Substitutions in an antibody Fv against a DUF2188 domain-containing protein

Target, a DUF2188 domain-containing protein from Verrucomicrobiota: MTTLIEIRPHRGGWQCYEGKGVAPYFIEADAKGSAIDYATNRMKGRTGEIRVYDAAGAIERTIAFDGCR

Starting Fv, with heavy chain (HC) and light chain (LC) each numbered sequentially: VH: EVQLVESGAEVKKPGASVKVSCKASGYTFTDHLMHWVRQAPGQRLEWMGWIRADDGETKYSQKFQDRVTITRDTSASTAYMELSSLRSEDTAIYYCARMMNGESDPDDDDSSYGLDYWGQGTLVTVSS VL: QSALTQPASVSGSPGQSITISCTGTSSNELLLQFASWFQQHPGKAPKLMLYDVSKRPSGVSSRFSGSKSGNTASLTISGLQAEDEADYYCSSYESDFRYVFGGGTKLTVL

The predicted pose of the binder on its target:
């Protein structure tokens, strides 16, 4: 199973999208970093990637996971 | 149709624990958070915590974090809330409530933090 | 911790419009753009009337509308009817993934 988590700016903060089930939201200092840390913890033991988007909707960063960590 | 069916009313003595179940049907249980909310007689709604059904991640209200444990059984599509060290002030109706799925068209960008379906409520009475 | 303040009660006559306010602290301004509203009749579970400030779930009358200005979310009920007499709660998503309810407002239809 391949897991995709998308991290997008959203209404002044940052939100993680993981399919249709969960959309955690971060608004405090370093909200983007907090979103990435949350998504990274969820990717432990999984295969897939985290995609971080900029305000224009383009992928700014991709973090790959091979399921070994 | 979505349904949340809670376990029956409970009568407990102070110092005991109670575990309320909430069986979900009509949707994919692991796609949603399940919240627990209580209401003492004549009082306001009071949020207790949530569980992410797919992996069991929880978040608790600071008021309840030392006494509440929320769990789930994905094979039974059931969430549980356990409250320990009961006192008379814990007499209340305990609700489970489903958080809406964050489903959105990428162009719509909806935020779905509403609690759209609720259980019927479980009365827990704590008396000596 | 953050609190959502609602008036304890409001009243109106059939056919009027009424507004119920839900005010957070200034630090909650961004979170109120996710505000939800619930109606609760005596002895019943709460019913979601609005989410995401102004969106109505299926089956909720268009007489119920929502708005937000600054750190205040508002529920407006137009064409007030006797069946609207109930308790109304706002809620908000707080940072650190916590959820909070307002204190509730008893609406009386006179």
């Amino acid at each position: 199973m391949t897991t995709l988590i998308e991290i997008r700016p959203h209404r002044g903060g940052w939100q993680c999208y993981e399919g249709k089930g969960v959309a955690p939201y971060f608004i405090e200092a370093d909200a983007k970093g907090s979103a990435i840390d949350y998504a990274t913890n969820r990717m432990k033991g999984r295969t897939g990637e985290i995609r971080v988007y900029d305000a224009a909707g383009a992928i700014e960063r991709t973090i790959a996971f091979d399921g070994c960590r | 149709e979505v349904q949340l069916v809670e376990s029956g009313a409970e009568v407990k003595k102070p110092g005991a624990s109670v575990k309320v179940s909430c069986k979900a049907s009509g949707y994919t249980f692991t796609d949603h958070l399940m919240h627990w909310v209580r209401q003492a007689p004549g009082q306001r709604l009071e949020w207790m915590g949530w569980i992410r059904a797919d992996d069991g991640e929880t978040k608790y209200s600071q008021k309840f974090q030392d006494r509440v444990t929320i769990t789930r059984d994905t094979s039974a599509s059931t969430a549980y809330m356990e409250l320990s060290s009961l006192r008379s002030e814990d007499t209340a109706i305990y609700y489970c409530a489903r958080m809406m799925n964050g489903e959105s068209d990428p162009d719509d960008d909806d935020s779905s933090y509403g609690l759209d379906y609720w259980g019927q409520g479980t009365l827990v009475t704590v008396s000596s | 911790q953050s609190a959502l303040t609602q008036p304890a009660s409001v009243s109106g006559s059939p056919g009027q419009s009424i507004t119920i306010s839900c005010t957070g602290t200034s630090s909650n301004e961004l979170l109120l753009q996710f505000a939800s509203w619930f109606q609760q009749h005596p002895g019943k579970a709460p019913k979601l009337m609005l989410y995401d400030v102004s969106k109505r779930p299926s089956g909720v009358s268009s007489r119920f509308s929502g708005s937000k200005s600054g750190n205040t979310a508002s529920l407006t009920i137009s064409g007030l009817q006797a069946e609207d007499e109930a308790d109304y709660y706002c809620s908000s998503y707080e940072s650190d993934f916590r959820y909070v309810f307002g204190g509730g407002t008893k609406l009386t239809v006179l």

All structures and effects described here came from computational prediction, not from measurement.

Trial 1. LC Y93E, in CDR-L3, was predicted to diminish binding relative to the starting design, which served as the baseline. The tyrosine had packed against target Y25, and with glutamate the complex could not be modelled reliably. A charged carboxylate was probably a poor replacement for a ring lying against another aromatic residue.

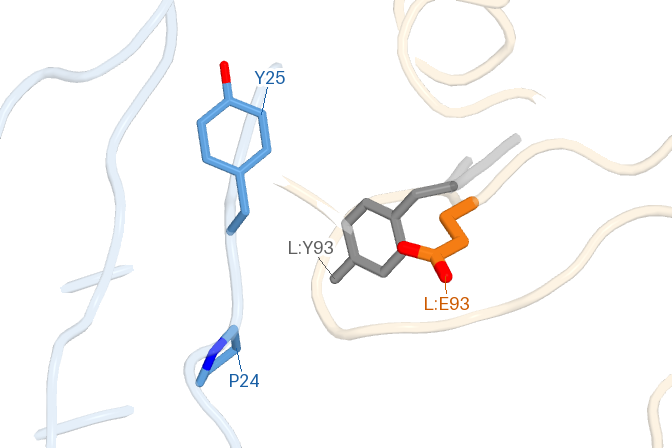
LC Y93E near target P24 and Y25, with the old side chain in gray, the new one in orange and target residues in blue. Only one of the repeated predictions is pictured each time, with dashes for its possible hydrogen bonds; only those that persist from model to model count as bonds in the text.

Trial 2. LC L32G, in CDR-L1, left predicted binding essentially unchanged. Neither leucine nor glycine made lasting contact with the target, so this side chain appeared dispensable even though its neighbours lay in the interface. The baseline kept leucine.

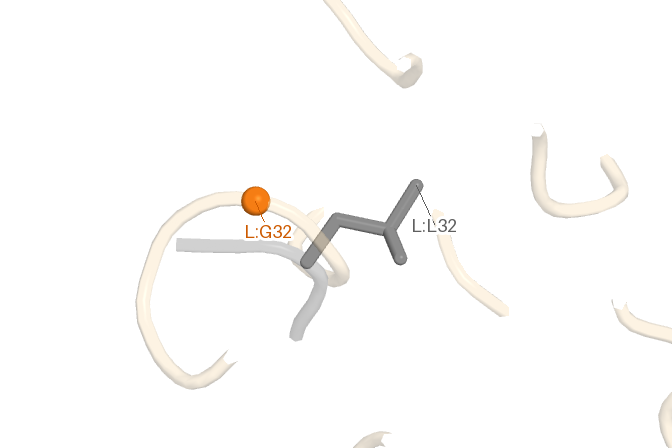
LC L32G, with no target residue near enough to be drawn.

Trial 3. HC D55Q with HC S111G came out behind in the prediction. In CDR-H2, D55 had formed a salt bridge with R42 on the target's helix, while S111 in CDR-H3 had hydrogen-bonded to target H10. The variant yielded no dependable binding geometry. Removing the charge or the hydroxyl could have been responsible, and the pair was not taken forward.

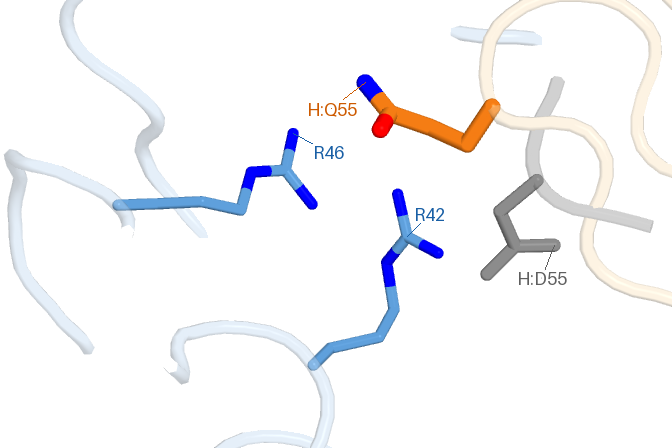
HC D55Q beside target R42 and R46.

Trial 4. HC D31Q in CDR-H1 and HC D109M in CDR-H3 together came out level with the baseline in the prediction. Position 31 only grazed the target loop around K20 and G21 with either side chain. D109 had brushed target H10 and R11, whereas methionine packed on target Y17. Meanwhile, LC Q33 lost its backbone hydrogen bond to target R11, and LC F34 lost its packing on target H10. Gains and losses may have cancelled, and neither substitution was kept.

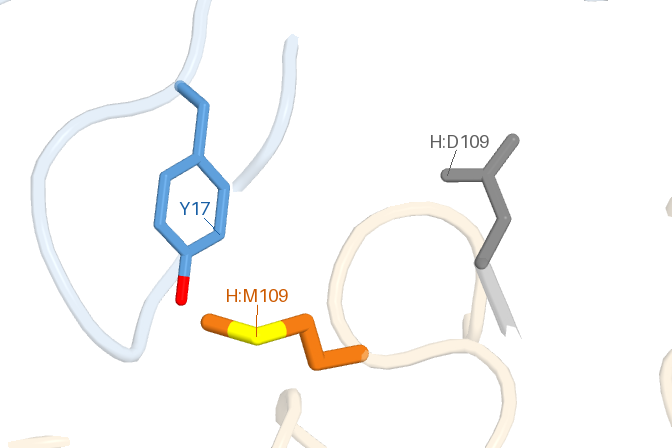
HC D109M beside target Y17, with the old binder overlaid on the new pose.

Trial 5. The pairing of LC D52Q and LC Y93V was predicted to diminish binding. D52, in CDR-L2, had made a salt bridge with target R11, and Y93 had rested on target Y25. The variant could not be placed on the target with confidence. Glutamine lacks the charge and valine the broad ring, so either loss was a plausible cause. The baseline stood.

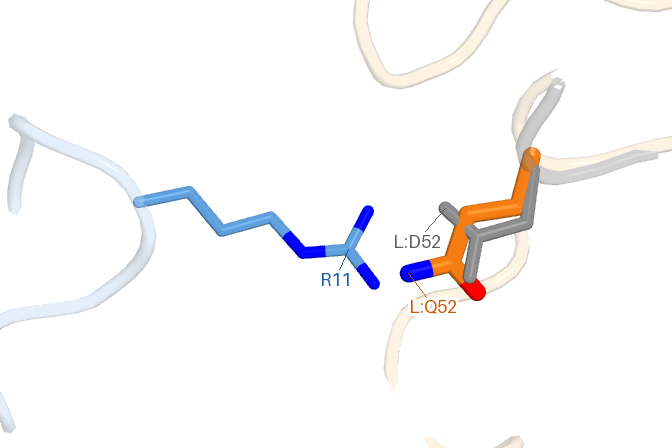
LC D52Q beside target R11, with the variant overlaid on the earlier design's pose.

Trial 6. HC G102S with LC D96G was predicted to boost binding. In CDR-H3, G102 had only skimmed target K20, but serine formed a backbone-to-backbone hydrogen bond with target G21. In CDR-L3, D96 had made no persistent contact, while the glycine backbone bonded to target E28. LC L30 also gained packing on target G12. Removing an acid near target E28 may have eased repulsion, though the two effects could not be separated. This variant became the baseline.

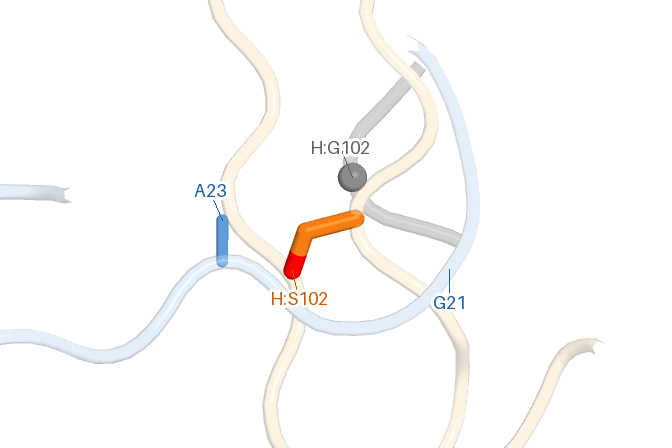
HC G102S beside target G21 and A23.

Trial 7. HC S111W made no appreciable difference to predicted binding. The serine, which in this baseline hydrogen-bonded to target Q15, gave way to an indole lying across target H10, Q15, Y17 and A23. HC D31 gained a backbone bond with target G21, and HC Y113 gained packing on target V22. The site evidently had room for a large ring, but the extra contact brought no net benefit, and serine stayed.

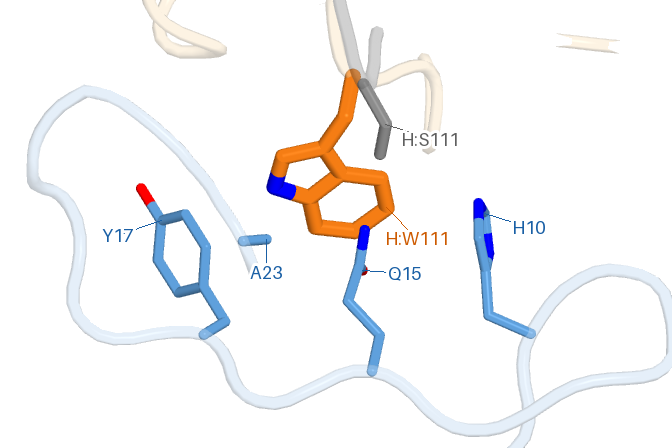
HC S111W among target H10, Q15, Y17 and A23.

Trial 8. With LC Q33L and LC G96N, the design came out even with the baseline in the prediction. Q33, in CDR-L1, had packed on target R11 and hydrogen-bonded to its backbone and to target Y25; leucine merely brushed Y25. Asparagine gave up the glycine's backbone bond to target E28. LC L30 left target G12, while LC Y93 gained a bond to the target Y25 backbone. The lost contacts seemed to be replaceable, but the pair was not adopted.

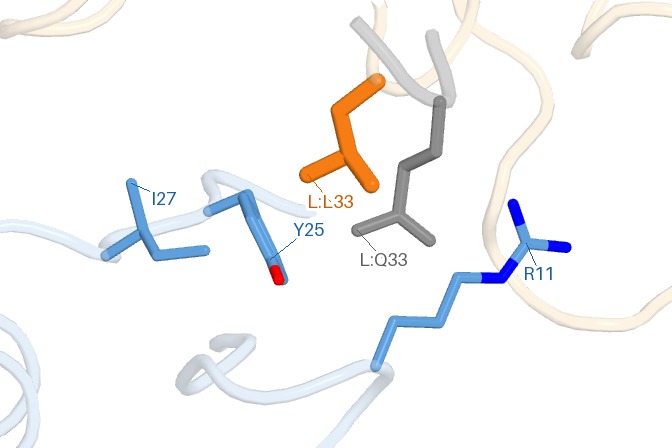
LC Q33L near target R11, Y25 and I27.

Trial 9. Combining HC S102N, HC D105S and LC Q33P put the design ahead in the prediction. Asparagine lost the serine's backbone bond with target G21 and sat loosely near target Y17, G21 and A23. Position 105 had no stable contact before or after. Proline replaced the glutamine's contacts with packing on target Y25 and a hydrogen bond from its own backbone to target R11, while LC L30 lost target G12. The contacts did not explain the gain; a stiffer CDR-L1 or a less acidic CDR-H3 may have contributed. All three substitutions entered the baseline.

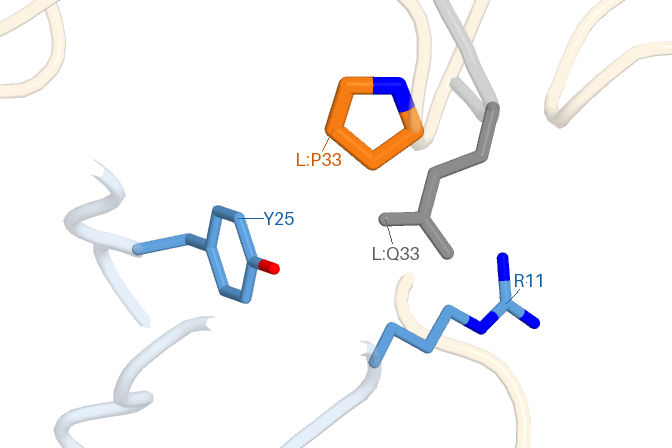
LC Q33P beside target R11 and Y25.

Trial 10. HC N102S, HC E103P and HC G114A, all in CDR-H3, jointly came out behind in the prediction. Position 102 stayed marginal, position 103 exchanged packing on target K20 for packing on target Y17, and position 114 remained out of steady contact. The light chain's contacts shifted too. LC Y93, S95 and G96 made new ones along target Y25 and I27, but LC F34 lost target H10, LC G96 lost target E28 and LC F97 lost target Y25. No single cause could be assigned from this trial, and the baseline held.

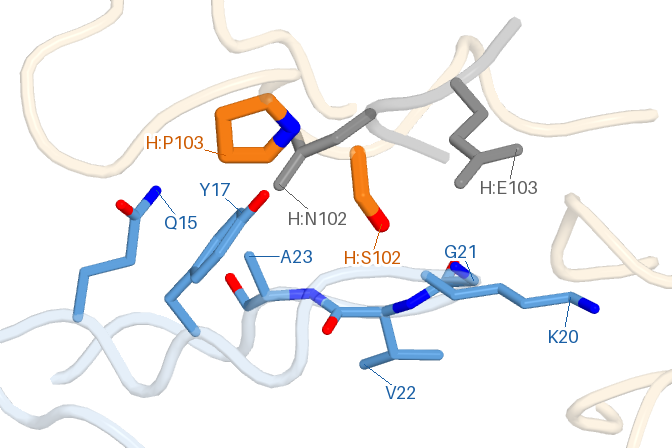
HC N102S and E103P near target Q15, Y17, K20, G21, V22 and A23.

Trial 11. HC G114A on its own was predicted to diminish binding. Neither residue steadily touched the target, yet HC E103 lost its packing on target K20, and LC P33 moved from target Y25 to R11. Glycine may have allowed a backbone shape or tight fit at the base of CDR-H3 that a methyl group disturbed. This substitution could also have accounted for the previous result. Glycine was retained.

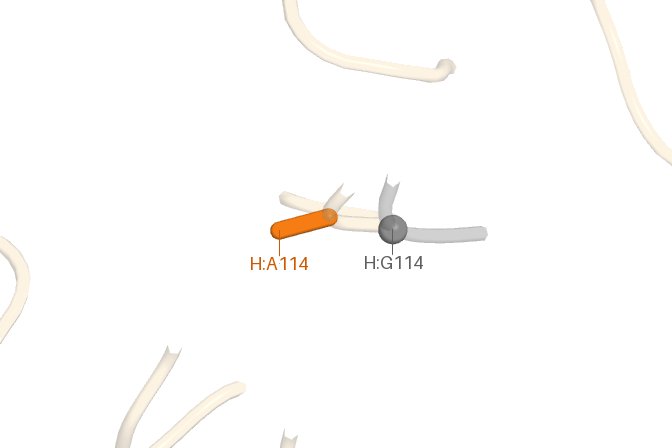
HC G114A, with no target residue close enough to be shown.

Trial 12. The prediction placed the combination of HC Y113M, LC G96L and LC F97L behind the baseline. Y113, in CDR-H3, had hydrogen-bonded to target Q15 and the A23 backbone and packed on A23, which methionine only grazed. L96 lost the glycine's bond to target E28 and found no lasting partner. Position 97 went from packing on target P24 and Y25 to packing on P24, F26 and Y38. New contacts from HC N101 to the target K20 backbone and from LC Y93 to target Y25 did not compensate. Loss of the tyrosine's hydrogen bonds was a plausible but unisolated cause, and the set was dropped.

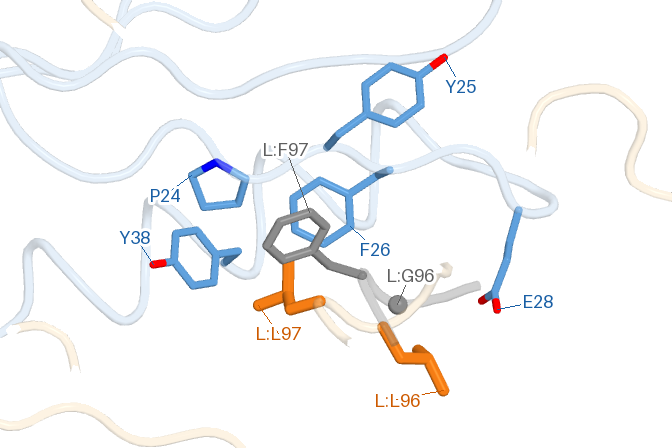
LC F97L and G96L near target P24, Y25, F26, E28 and Y38.

Trial 13. HC M99D with HC E103P was predicted to boost binding. Position 99, at the start of CDR-H3, made no steady target contact in either form. Proline left the glutamate's partner, target K20, and packed on target Y17 and A23. HC N101 gained a bond to the target A23 backbone, and LC Y93 both packed on target Y25 and bonded to its backbone. LC P33, F34 and G96 lost contacts with target Y25, H10 and E28, respectively. Proline plausibly suited the nonpolar patch, but it had also been in the losing variant of trial 10, and an indirect effect of D99 remained possible. Both substitutions joined the baseline.

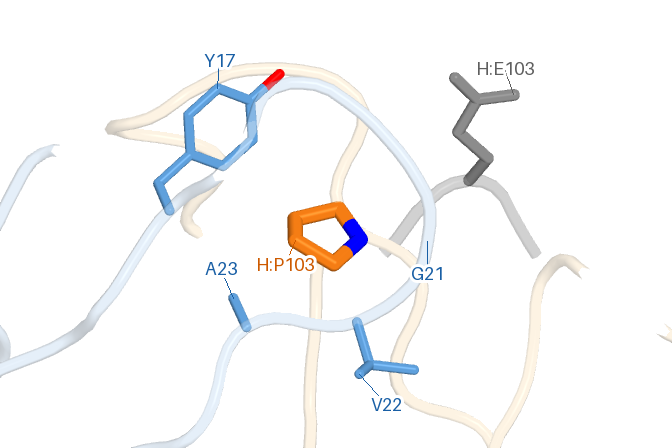
HC E103P near target Y17, G21, V22 and A23, with the old binder overlaid on the new pose.

Trial 14. HC Y113F with LC S95M came out far behind in the prediction. Y113 had hydrogen-bonded to target Q15 and the A23 backbone while packing on target Y25. S95, in CDR-L3, had packed on target F26 and bonded to target E28 and the I27 backbone. No reliable complex emerged for the variant. Each substitution removed a hydroxyl, suggesting that at least one mattered, although methionine's bulk could also have interfered. Neither was kept.

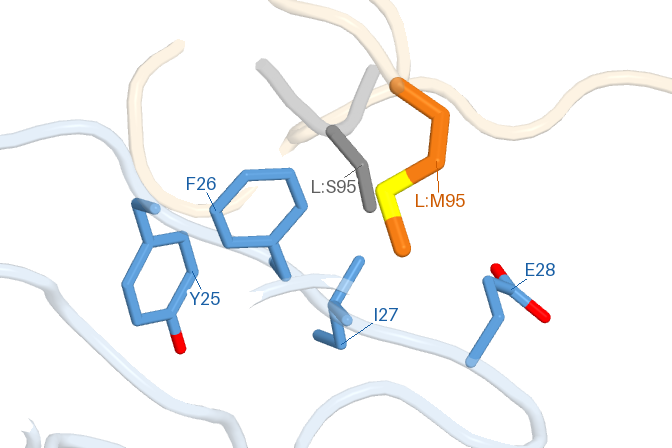
LC S95M beside target Y25, F26, I27 and E28.

Trial 15. LC G96H was predicted to boost binding. Glycine had offered only a backbone-to-backbone hydrogen bond with target Y25. Histidine preserved that bond and added packing on target P24, F26 and Y38. The gain came despite HC D55 losing a salt bridge with target R46 and HC E57 losing its hydrogen bond and packing with target Y38. The flat imidazole probably fitted this ring-lined patch, which aspartate, asparagine and leucine had not engaged in earlier backgrounds. H96 was carried into the baseline.

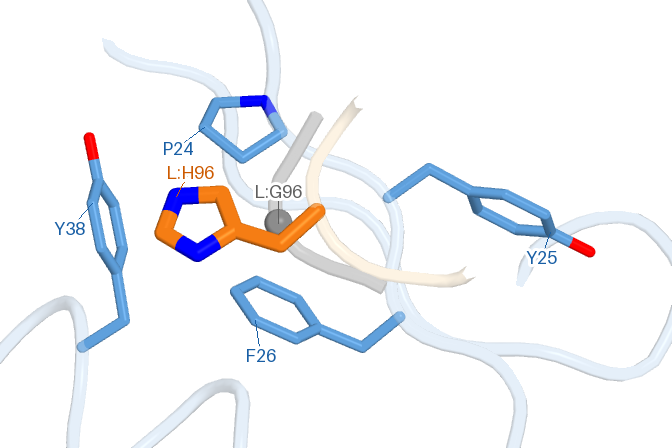
LC G96H among target P24, Y25, F26 and Y38.

Trial 16. HC R52F and HC Y113S together were predicted to diminish binding sharply. R52, in CDR-H2, had formed a salt bridge with target E18, packed on target V22 and hydrogen-bonded to target Y38, despite lying near the like-charged target R42. Y113 had engaged target Q15, A23 and Y25. The variant's placement was too uncertain to interpret. Phenylalanine could not supply arginine's polar contacts, and serine probably lacked tyrosine's reach, but their shares of the loss were unresolved. The baseline was unchanged.

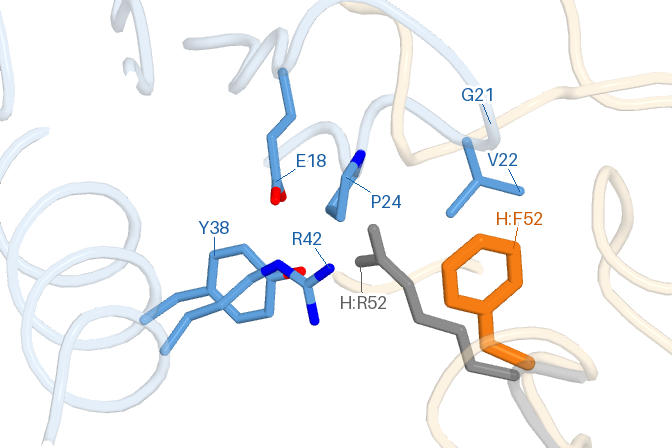
HC R52F near target E18, G21, V22, P24, Y38 and R42, with the variant overlaid on the earlier design's pose.

Trial 17. HC N102Y with LC D52Y fell far behind in the prediction. Where N102 had just touched target G21, tyrosine made a backbone bond with it and packed on target A23. LC Y52 hydrogen-bonded to and packed on target R11, replacing the aspartate's salt bridge. HC E57 regained its bond to target Y38, and LC P33 lost target I27. Added contacts did not rescue the design. Losing the charge opposite target R11 would fit trial 5 as well, although a bulky residue at HC 102 might have strained the loop. Both substitutions were discarded.

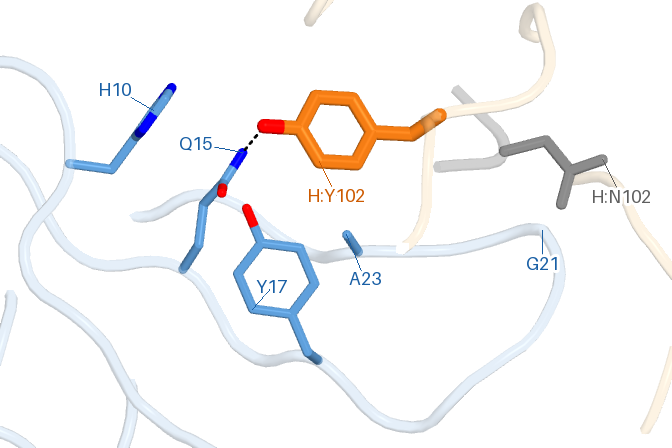
HC N102Y near target H10, Q15, Y17, G21 and A23.

Trial 18. HC L33R, in CDR-H1, was predicted to diminish binding greatly. Leucine had packed on target V22, and the arginine variant gave no trustworthy model of the complex. A long, charged side chain was probably ill suited to this small hydrophobic contact. Leucine stayed.

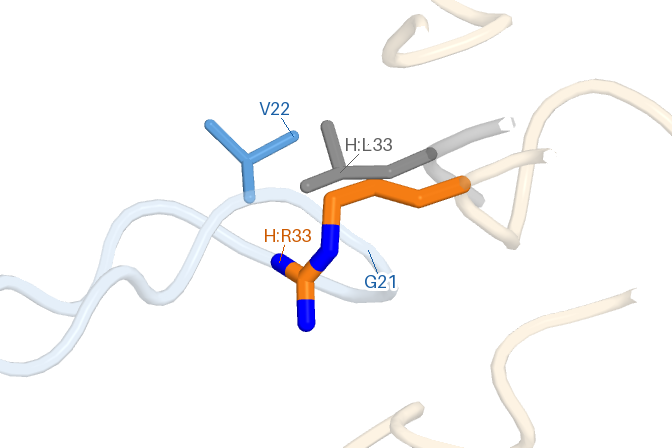
HC L33R beside target G21 and V22.

The best design was the baseline from trial 15, which came out far ahead of the start in the prediction and had a confidently modelled interface. It carried HC M99D, G102N, E103P and D105S, with LC Q33P and D96H.

Final sequence: VH: EVQLVESGAEVKKPGASVKVSCKASGYTFTDHLMHWVRQAPGQRLEWMGWIRADDGETKYSQKFQDRVTITRDTSASTAYMELSSLRSEDTAIYYCARDMNNPSSPDDDDSSYGLDYWGQGTLVTVSS VL: QSALTQPASVSGSPGQSITISCTGTSSNELLLPFASWFQQHPGKAPKLMLYDVSKRPSGVSSRFSGSKSGNTASLTISGLQAEDEADYYCSSYESHFRYVFGGGTKLTVL

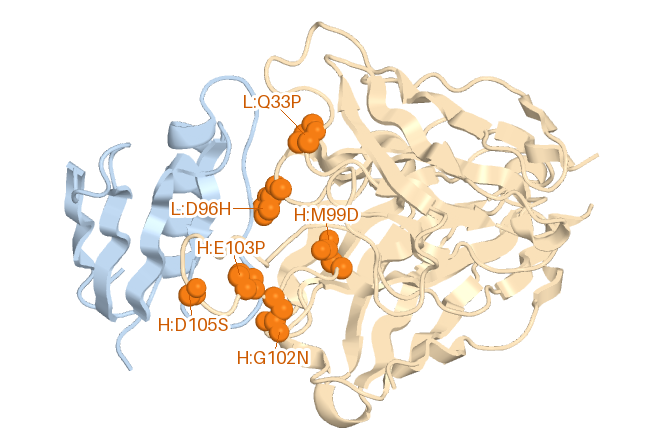
The whole final complex, with the target in pale blue, the binder in pale orange and side chains that differ from the start as orange spheres.

The predictions favored a binder that covered the target loop from V22 to E28 with nonpolar and aromatic side chains while hydrogen-bonding to its backbone. Single substitutions gave the clearest support for leucine at HC 33 against target V22, tyrosine at LC 93 against target Y25, histidine at LC 96 against target P24, F26 and Y38, and glycine at HC 114. Evidence from combined substitutions also favored tyrosine at HC 113 for target Q15, A23 and Y25, a small hydroxyl at LC 95 for the target I27 backbone, phenylalanine at LC 97 over target V22 to P24, and proline at HC 103 on target Y17 and A23.

Around that core, the preferred models paired opposite charges: LC D52 with target R11, HC R52 with target E18, and HC D54 and D55 with target R42. The substitutions to avoid, as predicted, were those placing charge at HC 33 or LC 93 or a methyl group at HC 114 and, less certainly, those neutralizing the salt bridges or replacing HC Y113. LC 32 and HC 111 tolerated large changes in size, but extra contact alone did not reliably improve predicted binding.